The starting design is a 64-residue minibinder whose three helices sit against a bacterial putative glutathione S-transferase-related transmembrane protein.

Target sequence: MTVTDVQQDPTTLTLTIRSEYTSPIDRVWQMWADPRKLERWWGPPTFPATVTEHNLTTGGRVVYFMTSPEGDRHFGWWEFKAVDAPTSLRFEDGFGDETGAPIPDMPVSSIAVDLADSDSDSGSESDSGSGTTMTIATTFPSAEAMDQMISMGMAEGMALALGQIDDLLAADNA

Starting binder: MWLMAIPFFKEPEELEAFKKKFVKSTLDEIKNKGLDDEEIERKLRMLDYLTKLMDKVIKYLKKR

This is the structural model for those sequences.
Amino acid sequence: MTVTDVQQDPTTLTLTIRSEYTSPIDRVWQMWADPRKLERWWGPPTFPATVTEHNLTTGGRVVYFMTSPEGDRHFGWWEFKAVDAPTSLRFEDGFGDETGAPIPDMPVSSIAVDLADSDSDSGSESDSGSGTTMTIATTFPSAEAMDQMISMGMAEGMALALGQIDDLLAADNA
Amino acid sequence: MWLMAIPFFKEPEELEAFKKKFVKSTLDEIKNKGLDDEEIERKLRMLDYLTKLMDKVIKYLKKR
């Protein structure tokens, strides 16, 4: 129910992460579309996320901050380039200043999220047609930025964040 | 995405080692890539921001 594949492509500057969930696409989509759910997984519990803007439409923005244990706020922002509910998101992801505005000196990445049905054998509860494959592709602004972020543990951090989605989906089913 | 990776480190020694590598890699790039003054200033500001964030996480991990 977690990350099943991680692919790096240095020619396209892309890191692709695939994860599998037993919940249907509409439920997994809400992990992005509902800001109260997004903030529960888009960061570890030790740096809780707070989403202060969330406009899920082309040209819309997300603004959030993560709060350190000492109370410092570290802002991030997204700008949606395409939204095709409930299967596809395209957005830019960057660092924000204390107002949530983009910091021009920090790197900006492009993120593509795609949801697809997971096929499985019929006749078993674990084999329903209701599961979801989520593919997240991050394209970096340079080979140097890609190398630094992957070396920093971006794939591992993302896998841990995606693992938190399992608990949120389980709560929805209960 | 960039912002979320650092807070997921669990052991301070791992993040300390990564920070040293990140600093060295960034400084080597500044020395070796023929960057203009604006590019160098941007990379130094990025380095300052990210190392400060890493230092805060390291301090937290050592205390918990």

The binder's Met1 and first helix lie on a largely hydrophobic surface that includes target Trp42, Phe47, Phe95, Met154 and Met158. Helix 2 runs past target Glu144, Gln148 and Met152, while helix 3 reaches from target Asp105 to Pro69. All structures and binding effects here come from a computer model's assessment of the interface, with nothing measured.

## Variant 1: L3K, M4H

Both changes are in helix 1, where binder Leu3 touches target Tyr64, His74 and Phe95, and binder Met4 rests on target Trp42 and Met158. From what the model says, the pair likely diminishes binding relative to the start.

Lys3 hydrogen-bonds to the backbone of target Phe75, and His4 to that of target Trp42. These bonds may not repay the cost of burying two polar side chains in this setting, though neither change is tested alone.

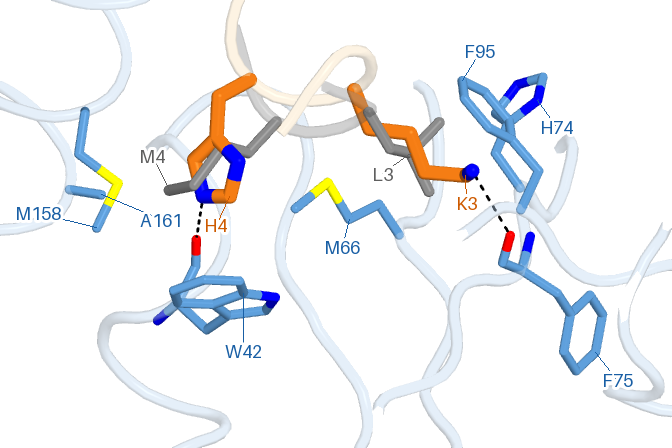
L3K and M4H, with old side chains gray, new ones orange and target residues, including Trp42, His74 and Phe75, blue. In every panel, a dashed line is a polar contact in that particular model; the text follows the consensus of the predictions, so the two can differ.

## Variant 2: I6V, F22L, K33I

Binder Ile6 touches target Met152, while in helix 2 Phe22 meets target Gln148 and Lys33 forms a salt bridge with target Glu144. The predicted call on changing all three: reduces binding.

The model cannot place this variant reliably. Smaller side chains and a lost charge pair are plausible causes, but there are no new contacts to check.

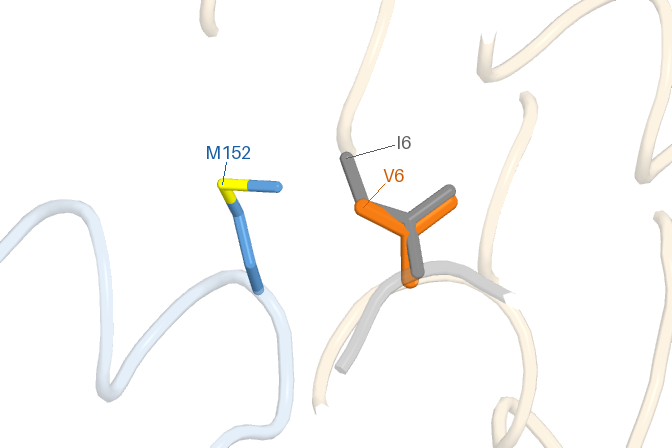
I6V beside target Met152.

## Variant 3: A5L, K21V, R45P

Binder Ala5 grazes target Met152 and Met154, Lys21 just reaches target Ser151, and Arg45 pairs with target Asp105. A5L, K21V and R45P together get a computed call of far worse.

No dependable pose emerges. Proline removes the charge and probably disrupts helix 3, since it cannot donate a backbone hydrogen bond. Leucine could also crowd position 5.

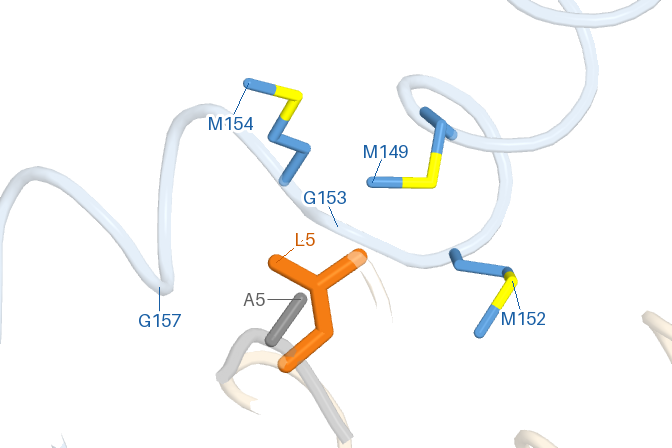
A5L near target Met152, Gly153 and Met154.

## Variant 4: M4H, S25Q

Binder Met4 sits against target Trp42 and Met158, and Ser25 in helix 2 brushes target Gln148. Going by the model, these changes likely weaken binding.

His4 again bonds to the backbone of target Trp42, and Gln25 only skims target Asp147 and Gln148. Meanwhile, binder Phe8 loses contact with target Gly43 and Ala161, so histidine may fit poorly with its present neighbours.

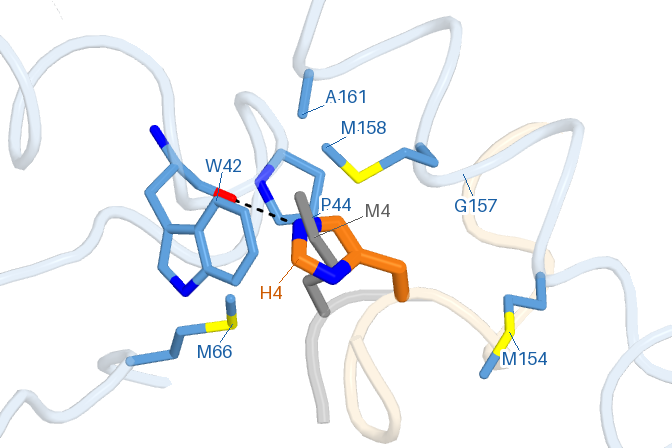
M4H among target Trp42, Met66 and Met158.

## Variant 5: M4Q, F18Y

Glutamine replaces binder Met4 next to target Trp42 and Met158, and binder Phe18, which contacts target Ser151 and Met152, gains a hydroxyl. Predicted call: greatly reduces binding.

The placement is uncertain. Both changes add polarity where nonpolar side chains meet the target, possibly without finding hydrogen-bond partners.

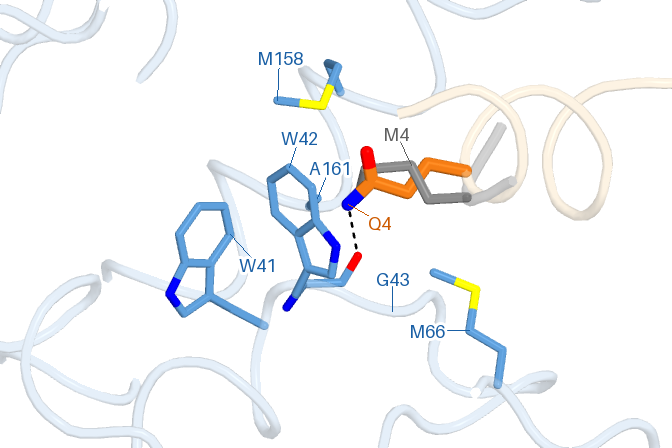
M4Q with target Trp41, Trp42 and Met158.

## Variant 6: W2Y, I6V

Binder Trp2 spans target Phe95, Pro107, Ala145 and Met149, and Ile6 leans on target Met152. For W2Y with I6V, the model's call is worse.

There is no trustworthy pose to inspect. Both replacements are smaller, so helix 1 may fill the site less completely.

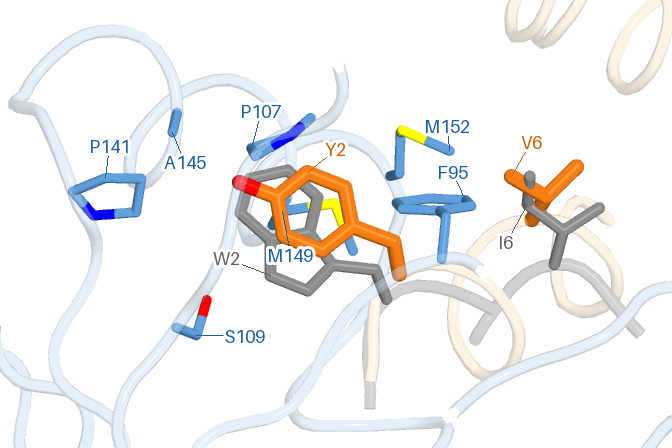
W2Y and I6V near target Phe95, Pro107, Met149 and Met152.

## Variant 7: M1R, W2F

Binder Met1 nestles among target Trp42, Ile111, Met154 and Met158, with its backbone bonded to target Asp93. Next door, Trp2 covers target Phe95 and Met149. The model suggests that changing both likely diminishes binding.

It settles on no clear pose. Arginine's charge probably suits that greasy pocket poorly, although the smaller ring at position 2 could contribute.

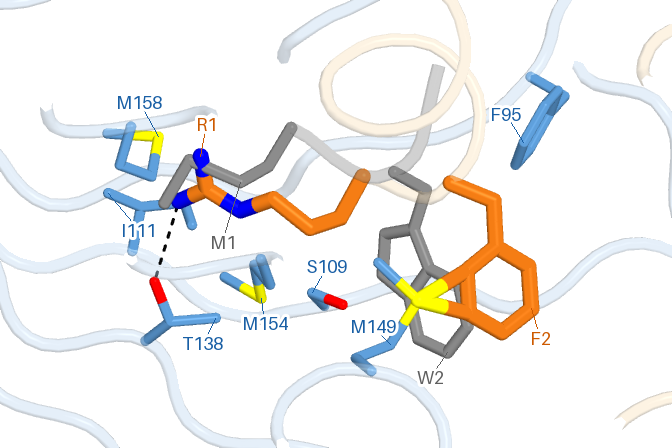
M1R and W2F with target Phe95, Ile111, Met154 and Met158.

## Variant 8: M4I, F22H, K33E

These changes affect binder Met4 on target Trp42 and Met158, Phe22 on target Gln148, and Lys33 opposite target Glu144. The prediction for the set: sharply reduces binding.

Without a reliable structure, the cause is a guess. Glu33 could repel target Glu144, and branched isoleucine may fit position 4 less easily than flexible methionine.

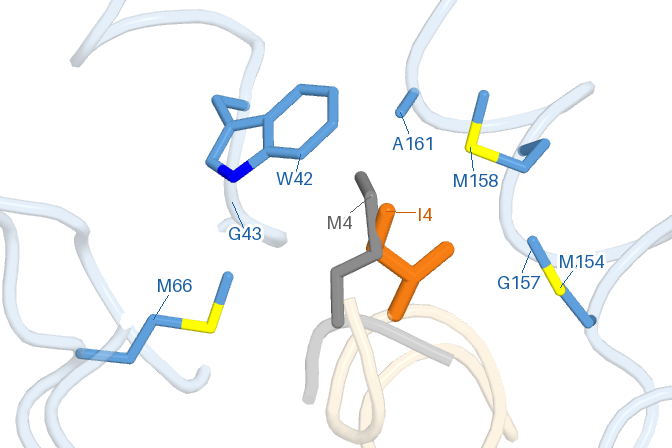
M4I beside target Trp42, Met66 and Met158.

## Variant 9: W2V, A5Q, L53T

Binder Trp2 covers the patch around target Phe95 and Met149, Ala5 lightly touches target Met152 and Met154, and Leu53 in helix 3 meets target His74. The computed call on this trio: worse.

The binding mode is unresolved. Valine offers much less surface than tryptophan, a likely cost, but the two polar substitutions may matter too.

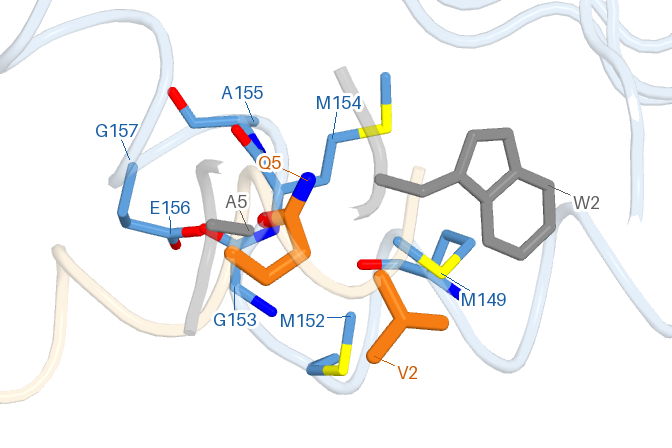
W2V and A5Q, laid onto the earlier design's pose, near target Met149, Met152 and Met154.

## Variant 10: W2F, S25N

Binder Trp2, against target Phe95, Pro107, Ala145 and Met149, becomes phenylalanine, and Ser25, at the edge of target Gln148, becomes asparagine. According to the model, this likely lowers binding, so the start remains the running best.

Again the pose is uncertain. Every replacement of Trp2 has come in a losing variant, which suggests its large ring matters, though none isolates it.

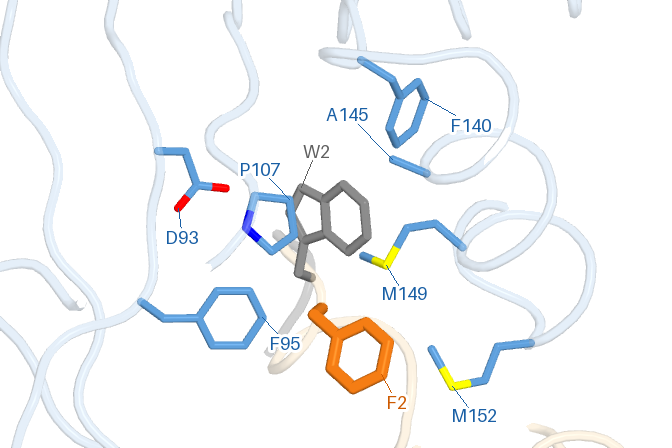
W2F among target Phe95, Pro107 and Met149.

## Variant 11: M4H, P7F, F8S

In helix 1, binder Met4 contacts target Trp42 and Met158, and Pro7 touches target Pro44 and Phe47. Binder Phe8 lies across target Gly43, Pro44, Gly157, Leu160 and Ala161. Predicted call: enhances binding. All three changes enter the running best.

His4 bonds to the backbone of target Trp42, Phe7 lies against target Phe47, Met66 and His74, and Ser8 bonds to the backbone of target Gly153. Helix 3 trades a salt bridge between its Lys56 and target Asp72 for one between its Lys63 and target Glu70.

His4 makes the same bond in two losing variants, so that bond alone cannot explain the gain. Moving the aromatic ring from position 8 to 7 may accommodate histidine, or may simply outweigh its cost.

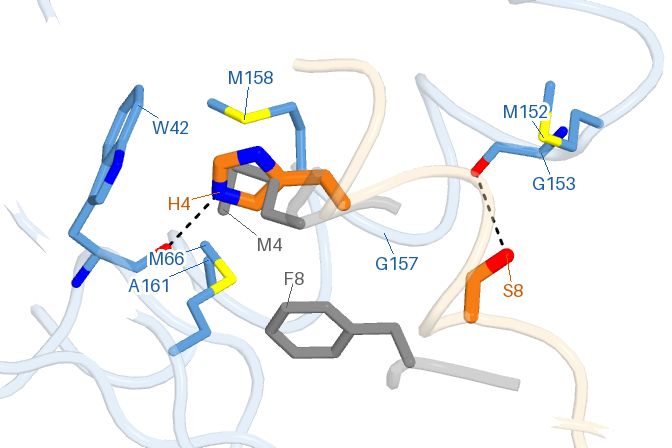
M4H and F8S with target Trp42, Met66, Gly153 and Gly157.

## Variant 12: M1L, D48K, Y49F

Binder Met1 occupies the pocket by target Trp42, Ile111, Met154 and Met158. In helix 3, Asp48 has no consistent partner, and Tyr49 rests on target Phe95, Ile103 and Met106. The model's call: about the same, so none of these is kept.

Leu1 exchanges target Trp42 for Thr138 and retains the backbone bond to target Asp93. Phe49 keeps tyrosine's partners and Lys48 finds no steady one, consistent with a largely unchanged interface.

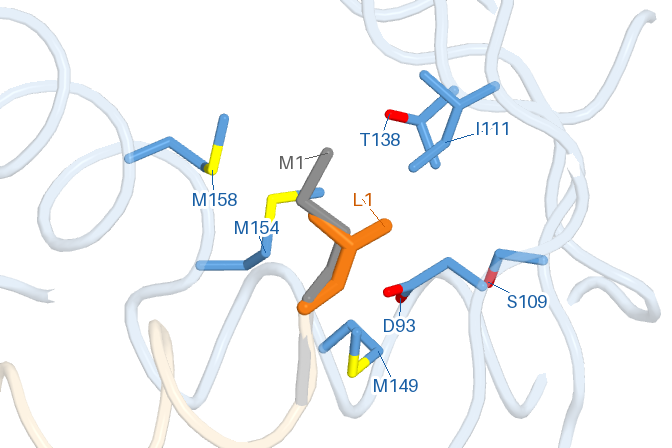
M1L near target Asp93, Ile111 and Thr138.

## Variant 13: M1L, L3K

Binder Met1 is in that same pocket, and Leu3 now touches target Met66, His74 and Phe95. From the model's results, this pair likely enhances binding, and both changes carry forward.

Leu1 contacts target Ser109, Ile111, Thr138, Met154 and Met158. Lys3 keeps leucine's partners and adds target Tyr64, plausibly because its long hydrocarbon stem reaches further. Both changes have appeared in variants that bring no gain, so their value seems to depend on the surrounding residues.

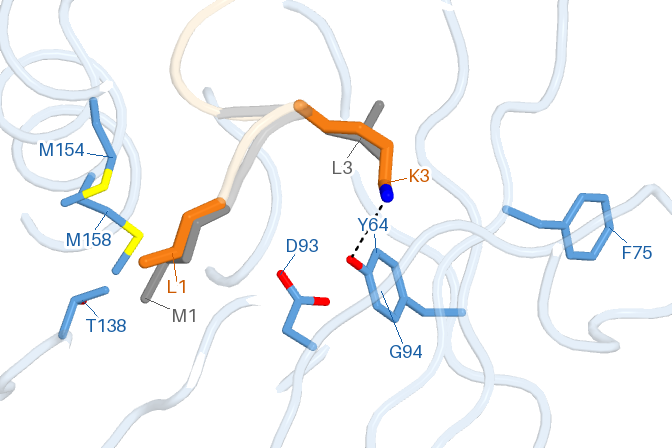
M1L and L3K with target Tyr64, Asp93, Thr138 and Met158.

## Variant 14: F9Y, Y49F

Binder Phe9, in the loop after helix 1, touches target Met152, and Tyr49 lies on target Phe95, Ile103 and Met106. The predicted call for the two swaps: improves binding. This becomes the running best.

Tyr9 keeps its contact and adds a hydrogen bond to the backbone of target Met152. Phe49 has unchanged partners, while binder Leu53 gains target Phe95. The new bond is an attractive explanation, given Y49F's part in a neutral variant, but F9Y is not tested alone.

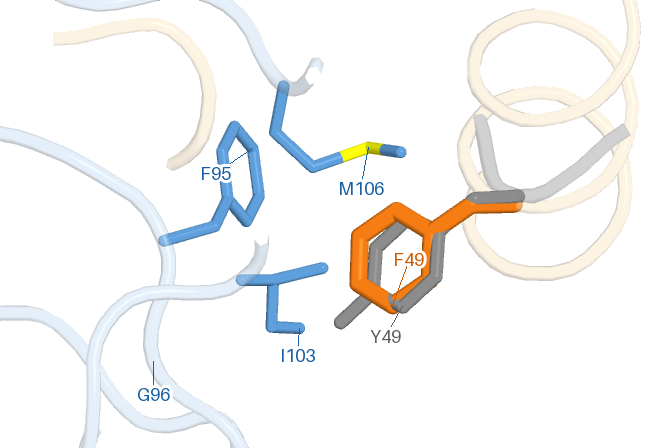
Y49F against target Phe95, Ile103 and Met106.

## Variant 15: S25Q, T26I

In helix 2 of the running best, Ser25 grazes target Gln148 and Thr26 has no lasting contact. For S25Q with T26I, the computed call is no real difference, and the running best stands.

Gln25 hydrogen-bonds to target Gln148, which Ile26 only brushes. A bond at the rim may gain little because water can satisfy the same groups.

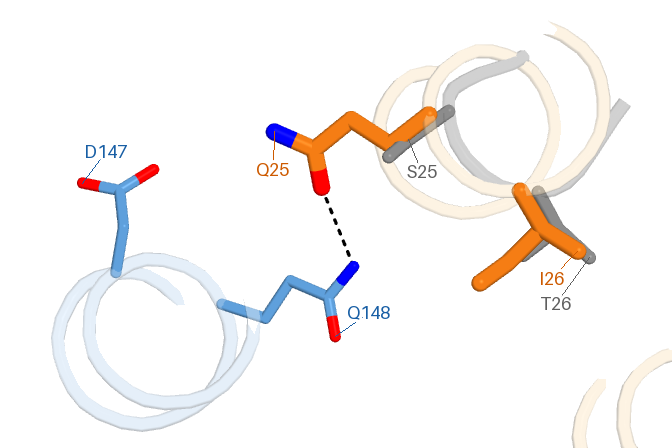
S25Q and T26I beside target Asp147 and Gln148.

## Variant 16: A5W, F49I

Binder Ala5 now fits against target Met152 and Met154, and Phe49 covers target Phe95, Ile103 and Met106. By the model's account, these changes likely diminish binding greatly, and neither is kept.

Trp5 reaches target Met149 and Met152 but leaves Met154, while Ile49 retains only target Met106. Binder Lys3 also shifts its hydrogen bond from target Tyr64 to the backbone of target Phe75. Tryptophan's bulk may displace helix 1 while isoleucine leaves the patch at position 49 partly uncovered.

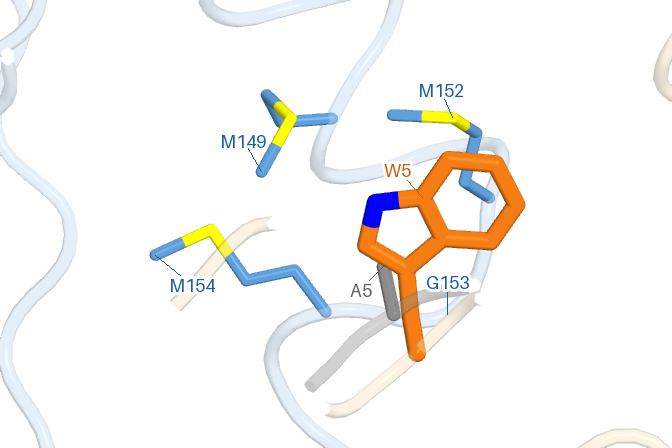
A5W near target Met149, Met152 and Met154.

## The resulting design and what the target favors

The overall best is variant 14, which carries M1L, L3K, M4H, P7F, F8S, F9Y and Y49F. It is predicted to bind far better than the start, with a confidently modelled interface.

Final binder: LWKHAIFSYKEPEELEAFKKKFVKSTLDEIKNKGLDDEEIERKLRMLDFLTKLMDKVIKYLKKR

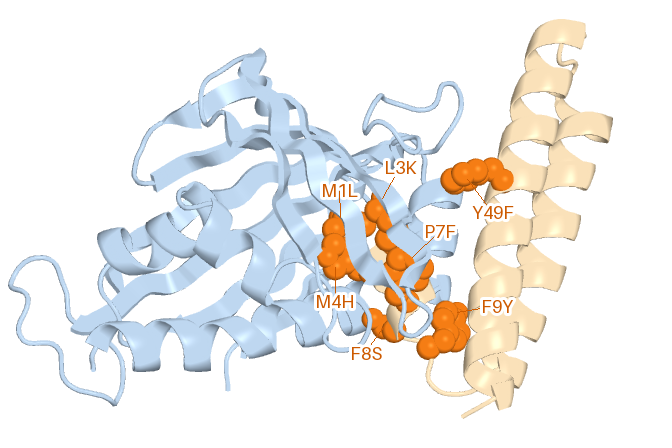
The final complex, with the target pale blue, the binder pale orange and side chains that differ from the start as orange spheres.

The predictions favor a binder anchored by its N-terminal end. That means a nonpolar residue such as leucine at position 1, its backbone bonded to target Asp93, and tryptophan at 2 against target Phe95 and Met149. A small residue suits position 5, and an aromatic at 7 covers target Phe47, Met66 and His74.

Polar groups are favored in particular combinations. Binder Lys3, gained with Leu1, bonds to target Tyr64. Binder His4, gained with Phe7 and Ser8, bonds to the backbone of target Trp42, and binder Tyr9 to that of target Met152. In helix 3, the favored design has an aromatic at 49, hydrophobic residues at 46, 50 and 53, and positive charges at 45 and 63 facing target Asp105 and Glu70.

Since every variant combines changes, the warnings are inferences. The predictions argue against charge at binder position 1, shrinking Trp2, bulk at 5, proline within helix 3 and losing the ring at 49. They also give little reason to expect a gain from an extra hydrogen bond at the rim.